# A nanobody against a carboxypeptidase regulatory-like domain

An arginine reaches out from a strand of the target, offering both a positive charge and a flat surface for a ring to lean on. Nearby strands add a phenylalanine and a glutamate. The target is a carboxypeptidase regulatory-like domain-containing protein from Pseudomonadota, and the binder is a nanobody.

Target sequence: MGINTIKCLTRKVTLPLSFLLLLTSMAAHATDVRGRIDFSARNGIFPMNGAFVELCIIGGGCLSYRTGYDGMYYFRTAPGNHDILVNGRLLFRQFIPNQPYFDIPPLIGN

Starting nanobody: EVQLVESGGGLVQPGGSLTLSCAASGFTLSILDEAWYRQAPGKKRELVAGIFNDGDTIYMDSVKGRFTISRDNAKNSVYLQMNSLRAEDTAVYYCAAIPEDPNIERYWGQGTLVTVSS

Co-folded model of the target and the binder:
């Protein structure tokens, strides 16, 4: 049984360090974000399992994530203003900064 | 290459029914999540219904109980059964296929127009 390696097309080019920093800076116009969707019920607040989360950059496209039992979602997106929708309903507009990581505050999905 | 083709749109009276179809080619629908979106004139595209690769479904509140999403893996197609149609359902309906990787944008069909008018 052979291992079929899906080639991640990262260009393996040996470049000067300054040029490599420029490429990294241009490629690093992405921020890794995470957040949690909660469900508010009479007996408390719980992680919202199975929520269809959409993260839509203003004026652009959307990414989507289905939450698991911990209610968590994870995206890698461009910096800027984004709409956060749960099951098609707009919950919040979040500015995502240009940095490696950003934690989006928990949102109530119901 | 990857294609989604919607069909089944048309003119229907309020209270009527319509079935939309979305046929996929170049990939297997059952391994992805699929959704129907709609866009009314002057409004942004919005989720109508979704079906996950495990068969679970979601619906926007305004269509729950009236619309049903389904997938036929043998025909590599997804459907939207629309019942009790209202004027507010008038829109171009788009089929979308949603990759498992959340960092890959979804694939879109060209859209099919549904007009609900007396």
């Amino acid at each position: 049984m052979g291992i079929n390696t899906i080639k991640c097309l990262t260009r393996k080019v040996t470049l000067p360090l300054s040029f490599l920093l420029l490429l990294t800076s241009m490629a690093a116009h992405a921020t890794d974000v995470r957040g949690r969707i909660d469900f508010s019920a009479r007996n408390g607040i719980f992680p919202m399992n199975g929520a269809f989360v959409e993260l839509c950059i203003i004026g652009g496209g959307c990414l989507s994530y289905r939450t698991g039992y911990d209610g968590m979602y994870y995206f890698r997106t461009a910096p800027g203003n984004h709409d956060i929708l749960v099951n098609g309903r707009l919950l919040f507009r979040q500015f995502i900064p240009n940095q490696p990581y950003f934690d989006i505050p928990p949102l109530i999905g119901n | 290459e990857v294609q989604l083709v919607e069909s089944g749109g048309g003119l229907v009276q309020p209270g009527g029914s319509l079935t939309l179809s979305c046929a996929a080619s170049g990939f297997t629908l059952s391994i992805l999540d699929e959704a129907w979106y709609r866009q009314a004139p002057g409004k942004k595209r919005e989720l109508v219904a979704g079906i996950f690769n495990d068969g679970d479904t979601i619906y926007m509140d305004s269509v729950k109980g009236r619309f049903t999403i389904s997938r036929d893996n043998a025909k590599n197609s997804v459907y939207l059964q629309m019942n009790s149609l209202r004027a507010e359902d008038t829109a171009v309906y788009y089929c979308a296929a949603i990759p498992e990787d959340p960092n890959i944008e979804r694939y879109w069909g060209q859209g099919t127009l549904v007009t609900v008018s007396s």

Numbering runs sequentially along each chain, with no antibody scheme. Every structure and change in binding here is a prediction, not a measurement. Each round is compared with the parent sequence, meaning the best design so far.

## The charged contacts and the CDR3 loop

Q: Binder Asp56, in CDR2, forms a salt bridge with target Arg66, as binder Arg106, in CDR3, does with target Glu54. What does D56N+R106T do?

A: It brings a large predicted loss, and the model cannot place the binder reliably. Removing complementary charges is the likely cause, though the swaps cannot be judged separately.

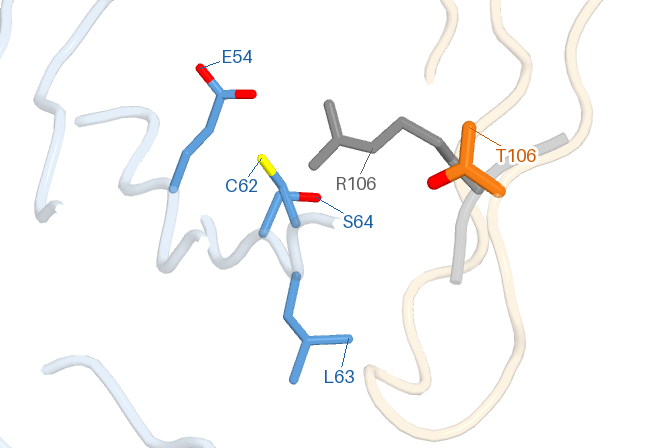
R106T is overlaid on the parent's pose near target Glu54 and Cys62, with the old side chain gray, the new one orange and target residues blue. Here and below, any dashes link polar atoms that lie close in one sampled model; the text counts only contacts that most of the models share.

Q: Binder Phe52, in CDR2, rests against Arg66 and the target's own Phe52, while binder Pro102, in CDR3, meets target Tyr65 and Phe75. How does F52D+P102Q fare?

A: Predicted affinity is far lower, with no dependable bound structure. Polar replacements probably cover these aromatic surfaces poorly.

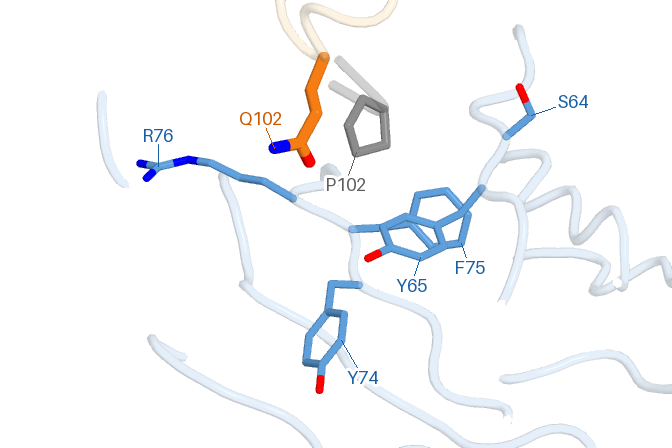
P102Q is laid onto the parent's pose beside target Tyr65 and Phe75.

Q: In CDR3, Asn103 lies against target Arg76 and hydrogen-bonds to its backbone, while Ile104 grazes target Leu63. What about N103G+I104V?

A: The variant is predicted to bind much more weakly, and its placement is uncertain. Glycine gives up the asparagine side chain and may also loosen the loop, although valine could share the blame.

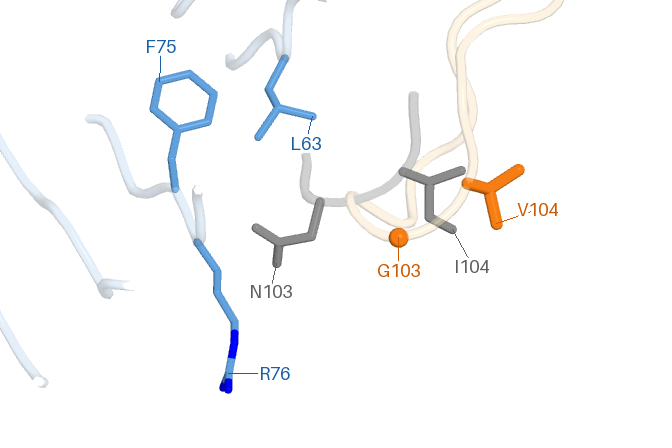
N103G+I104V appears on the parent's pose with target Leu63, Phe75 and Arg76.

## Around the target's Phe52 and Asn87

Q: Binder Glu34, in CDR1, has no lasting contact with the target, and Ile58, in CDR2, touches target Phe52. What follows from E34M+I58L?

A: A large predicted gain, making this the parent sequence. Leu58 reaches target Asn87 as well as Phe52, while Met34 makes no consistent contact. In the binder framework, Met60 now meets target Gly88, and Leu47 lets go of Asn87. Leucine may fit this patch better, but this round alone cannot divide the credit.

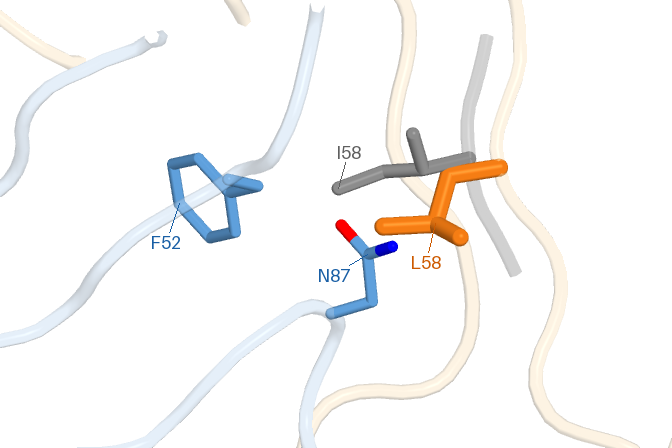
I58L is shown with target Phe52 and Asn87.

Q: Binder Leu58 now spans target Phe52 and Asn87. What if L58I restores isoleucine while Met34 stays?

A: Predicted affinity is lower. Ile58 touches the same residues and binder Tyr37 gains packing against target Glu54, but Met60 leaves Gly88. Leucine, which branches farther from the backbone, seems the better shape. Since this loss is smaller than the preceding gain, Met34 may help too, for reasons the contacts do not reveal.

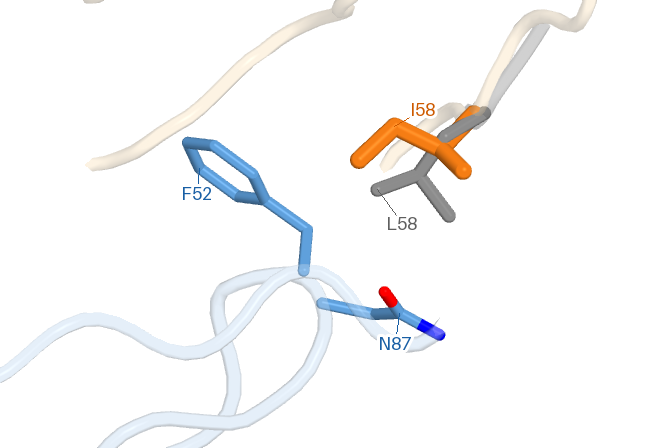
L58I is shown against target Phe52 and Asn87.

Q: F52V+P102L replaces the binder's ring on target Phe52 and Arg66, and its proline on target Tyr65 and Phe75. How do these nonpolar substitutes do?

A: They are predicted to diminish binding sharply, and no convincing complex emerges. Hydrophobicity alone appears insufficient; the flat ring, the rigid proline or both may matter.

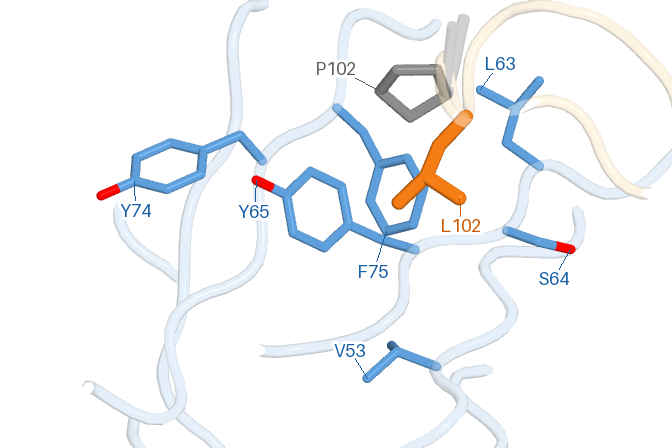
P102L is superimposed on the parent's pose near target Tyr65 and Phe75.

Q: In CDR1, Asp33 only brushes target Arg66, while binder Leu58 sits on target Phe52 and Asn87. What does D33Y+L58D bring?

A: A large predicted loss, with the binder's position unresolved. A carboxylate beside the target's phenyl ring is probably costly, and tyrosine may crowd the approach to Arg66.

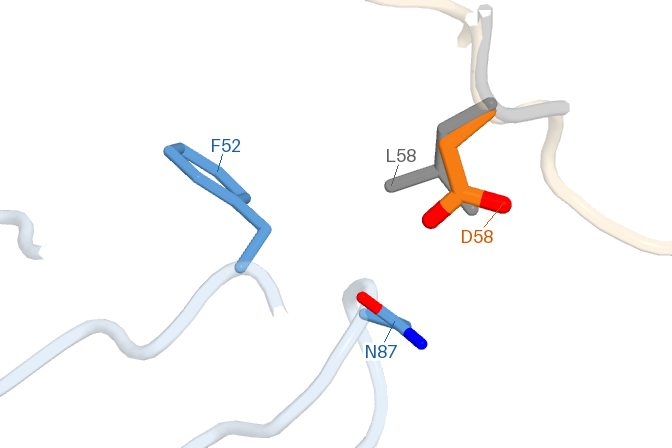
L58D is placed on the parent's pose by target Phe52 and Asn87.

Q: What happens when F52M+P102V changes binder Phe52, on target Phe52 and Arg66, together with Pro102, on target Tyr65 and Phe75?

A: Predicted affinity is much lower, and the binder shifts. Met52 keeps the ring's partners, but Val102 moves to target Ile57 and Leu63, with a backbone-to-backbone hydrogen bond to Gly61. Among other rearrangements, binder Asp33 gains a hydrogen bond to target Ser64, Leu58 trades Asn87 for Arg66, and binder Asp54 loses its salt bridge to Arg66. The new contacts apparently cannot repay those lost.

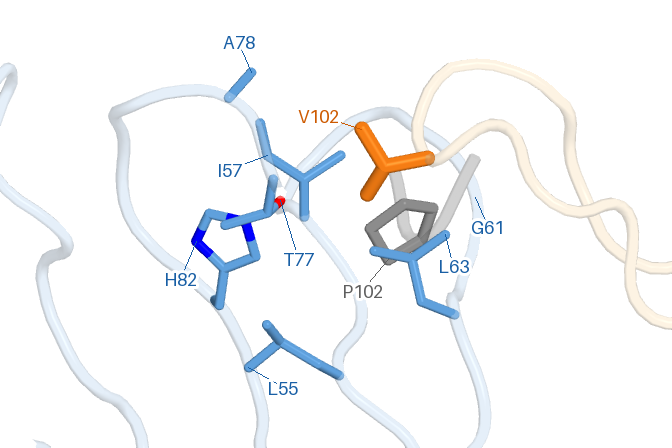
P102V is shown near target Ile57, Gly61 and Leu63, with the old binder laid onto the new pose.

## The binder's acidic side chains

Q: Binder Asp56 pairs with target Arg66. What is the effect of D56S alone?

A: The design is predicted to bind far more weakly and has no trustworthy docked position. Short, neutral serine presumably cannot stand in for the charge.

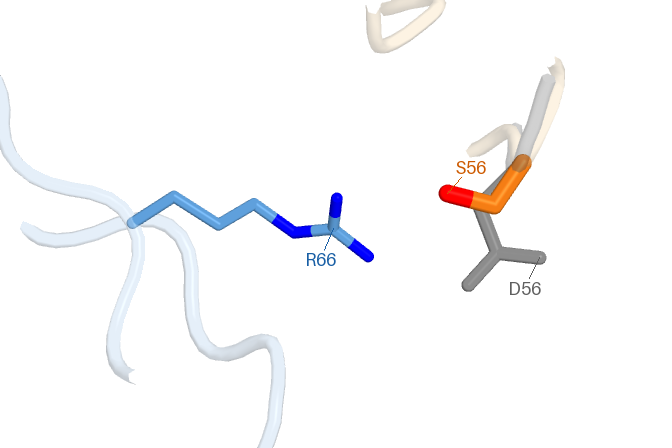
D56S is overlaid on the parent's pose beside target Arg66.

Q: Its CDR2 neighbor Asp54 also forms a salt bridge with Arg66. How does D54I compare with the parent sequence?

A: The predicted loss is large. Ile54 makes no sustained target contact, suggesting that the arginine is best served by both aspartates together.

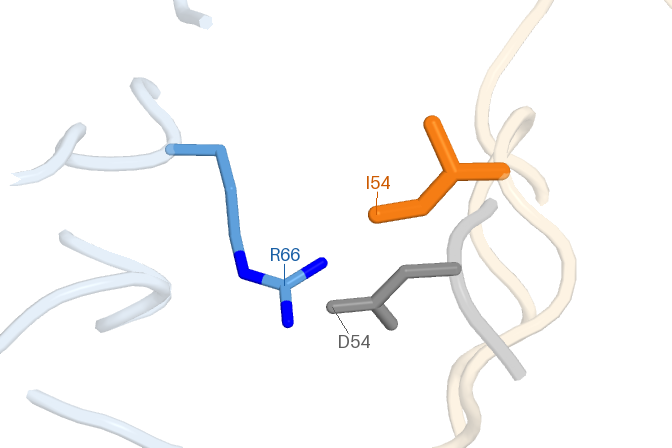
D54I is shown with target Arg66.

Q: Binder Glu105, in CDR3, skims target Gly61, Cys62 and Leu63. What comes of E105Q?

A: It is predicted to diminish binding greatly. The binder moves, and Gln105 holds no stable contact. Glutamate's faint contacts do not explain an effect this large.

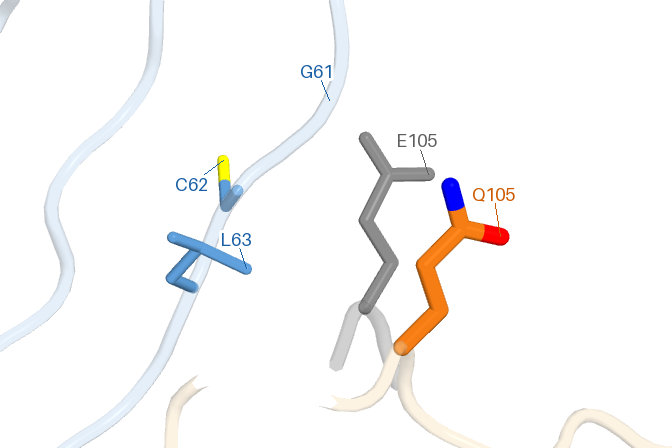
E105Q appears beside target Gly61, Cys62 and Leu63.

## The CDR2 edge facing Asn87

Q: D33S+L58K changes binder Asp33, at the fringe of target Arg66, and Leu58, on target Phe52 and Asn87. What is the result?

A: Predicted affinity is far lower, and the model settles on no clear arrangement. As with aspartate, a charge at 58 may suit this patch poorly, though both of those rounds also alter position 33.

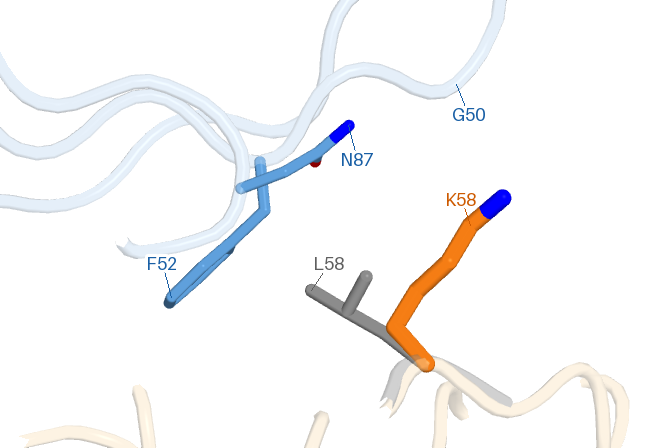
L58K is set on the parent's pose near target Gly50, Phe52 and Asn87.

Q: What if L58F puts a ring where the binder's leucine meets target Phe52 and Asn87?

A: A large predicted loss follows, without a credible bound structure. The ring is probably too bulky or rigid for the space.

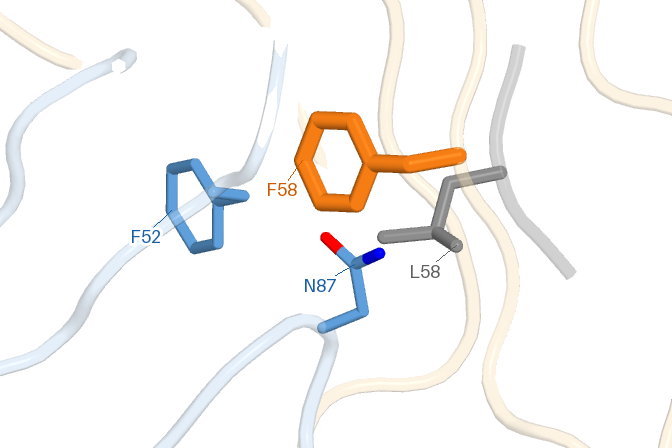
L58F is overlaid on the parent's pose with target Phe52 and Asn87.

Q: And L58M, which exchanges that same leucine for an unbranched chain?

A: This variant is predicted to bind more weakly, though the drop is smaller than with phenylalanine. Met58 still touches target Phe52 and Asn87, so the cost may lie in greater flexibility or a looser fit.

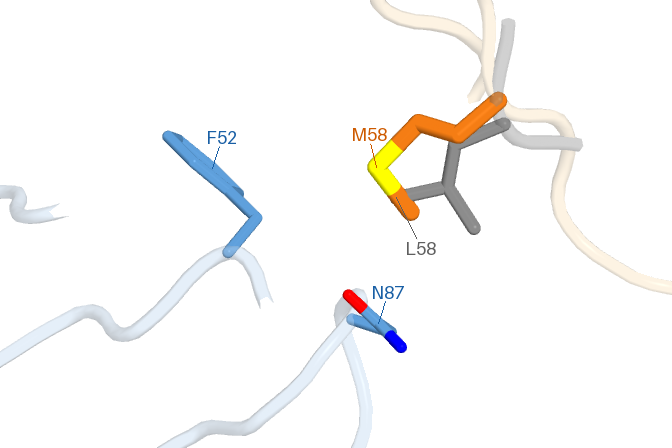
L58M is drawn next to target Phe52 and Asn87.

## CDR3 and the target's Glu54

Q: Binder Ile98 leans on target Phe52, while Arg106 pairs with target Glu54 and lies against Cys62. What does I98F+R106P do?

A: Predicted affinity is much lower, and the binding geometry is undetermined. Proline removes the charge and may distort the backbone, while the added ring could crowd target Phe52.

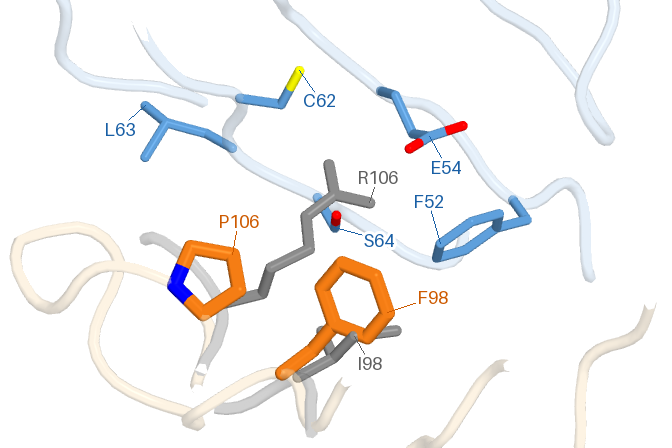
I98F+R106P is laid onto the parent's pose near target Phe52, Glu54 and Cys62.

Q: R106K keeps the binder's positive charge facing target Glu54 and Cys62 but changes its shape. How does it fare?

A: It is predicted to boost binding and is carried forward. Lys106 retains the salt bridge and exchanges the Cys62 contact for a hydrogen bond to target Ser64. Its compact amine plausibly serves both polar partners at once.

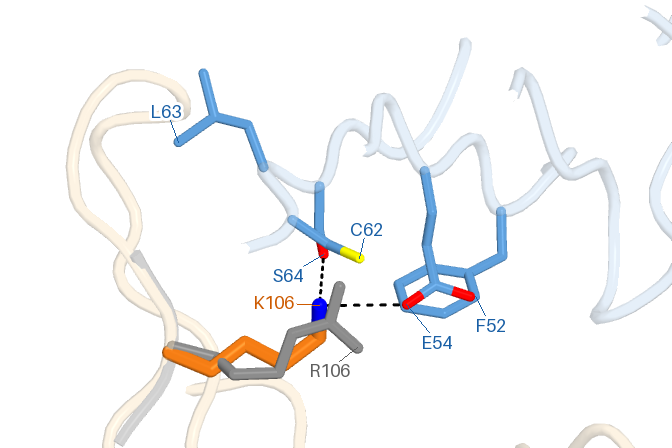
R106K is shown with target Glu54, Cys62 and Ser64.

## The whole interface

The best design overall carries E34M+I58L+R106K and is predicted to bind far more tightly than the start.

Final sequence: EVQLVESGGGLVQPGGSLTLSCAASGFTLSILDMAWYRQAPGKKRELVAGIFNDGDTLYMDSVKGRFTISRDNAKNSVYLQMNSLRAEDTAVYYCAAIPEDPNIEKYWGQGTLVTVSS

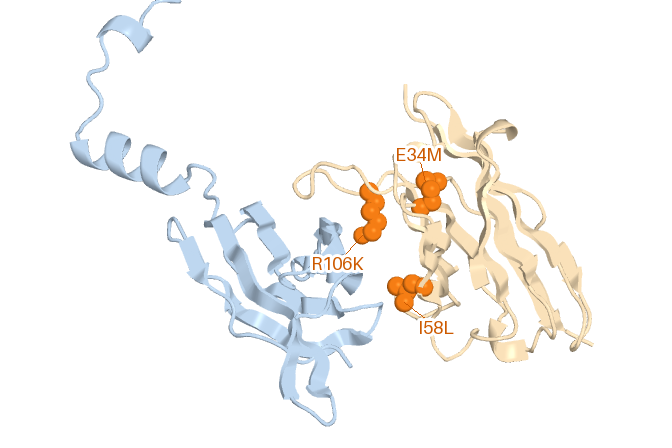
The final complex shows the target in pale blue and the binder in pale orange, with side chains that differ from the start as orange spheres.

The predictions favor matched charges around a closely fitted nonpolar center. Target Arg66 wants aspartates at binder positions 54 and 56. Target Glu54 takes a hydrogen bond from binder Tyr37 and a positive partner at 106, preferably lysine. Target Phe52 is covered by binder Leu47, Phe52, Leu58 and Ile98, with leucine favored at 58 over isoleucine, methionine and especially phenylalanine.

The predictions also favor keeping binder Pro102 against target Tyr65 and Phe75, and Asn103 against target Arg76, although the evidence for these, as for binder Phe52 and Ile98, comes from paired swaps. Binder Glu105 and probably Met34 are worth retaining despite little direct contact. For predicted affinity, avoid neutralizing the salt bridges, placing bulk or charge at 58, and treating nonpolar side chains as interchangeable.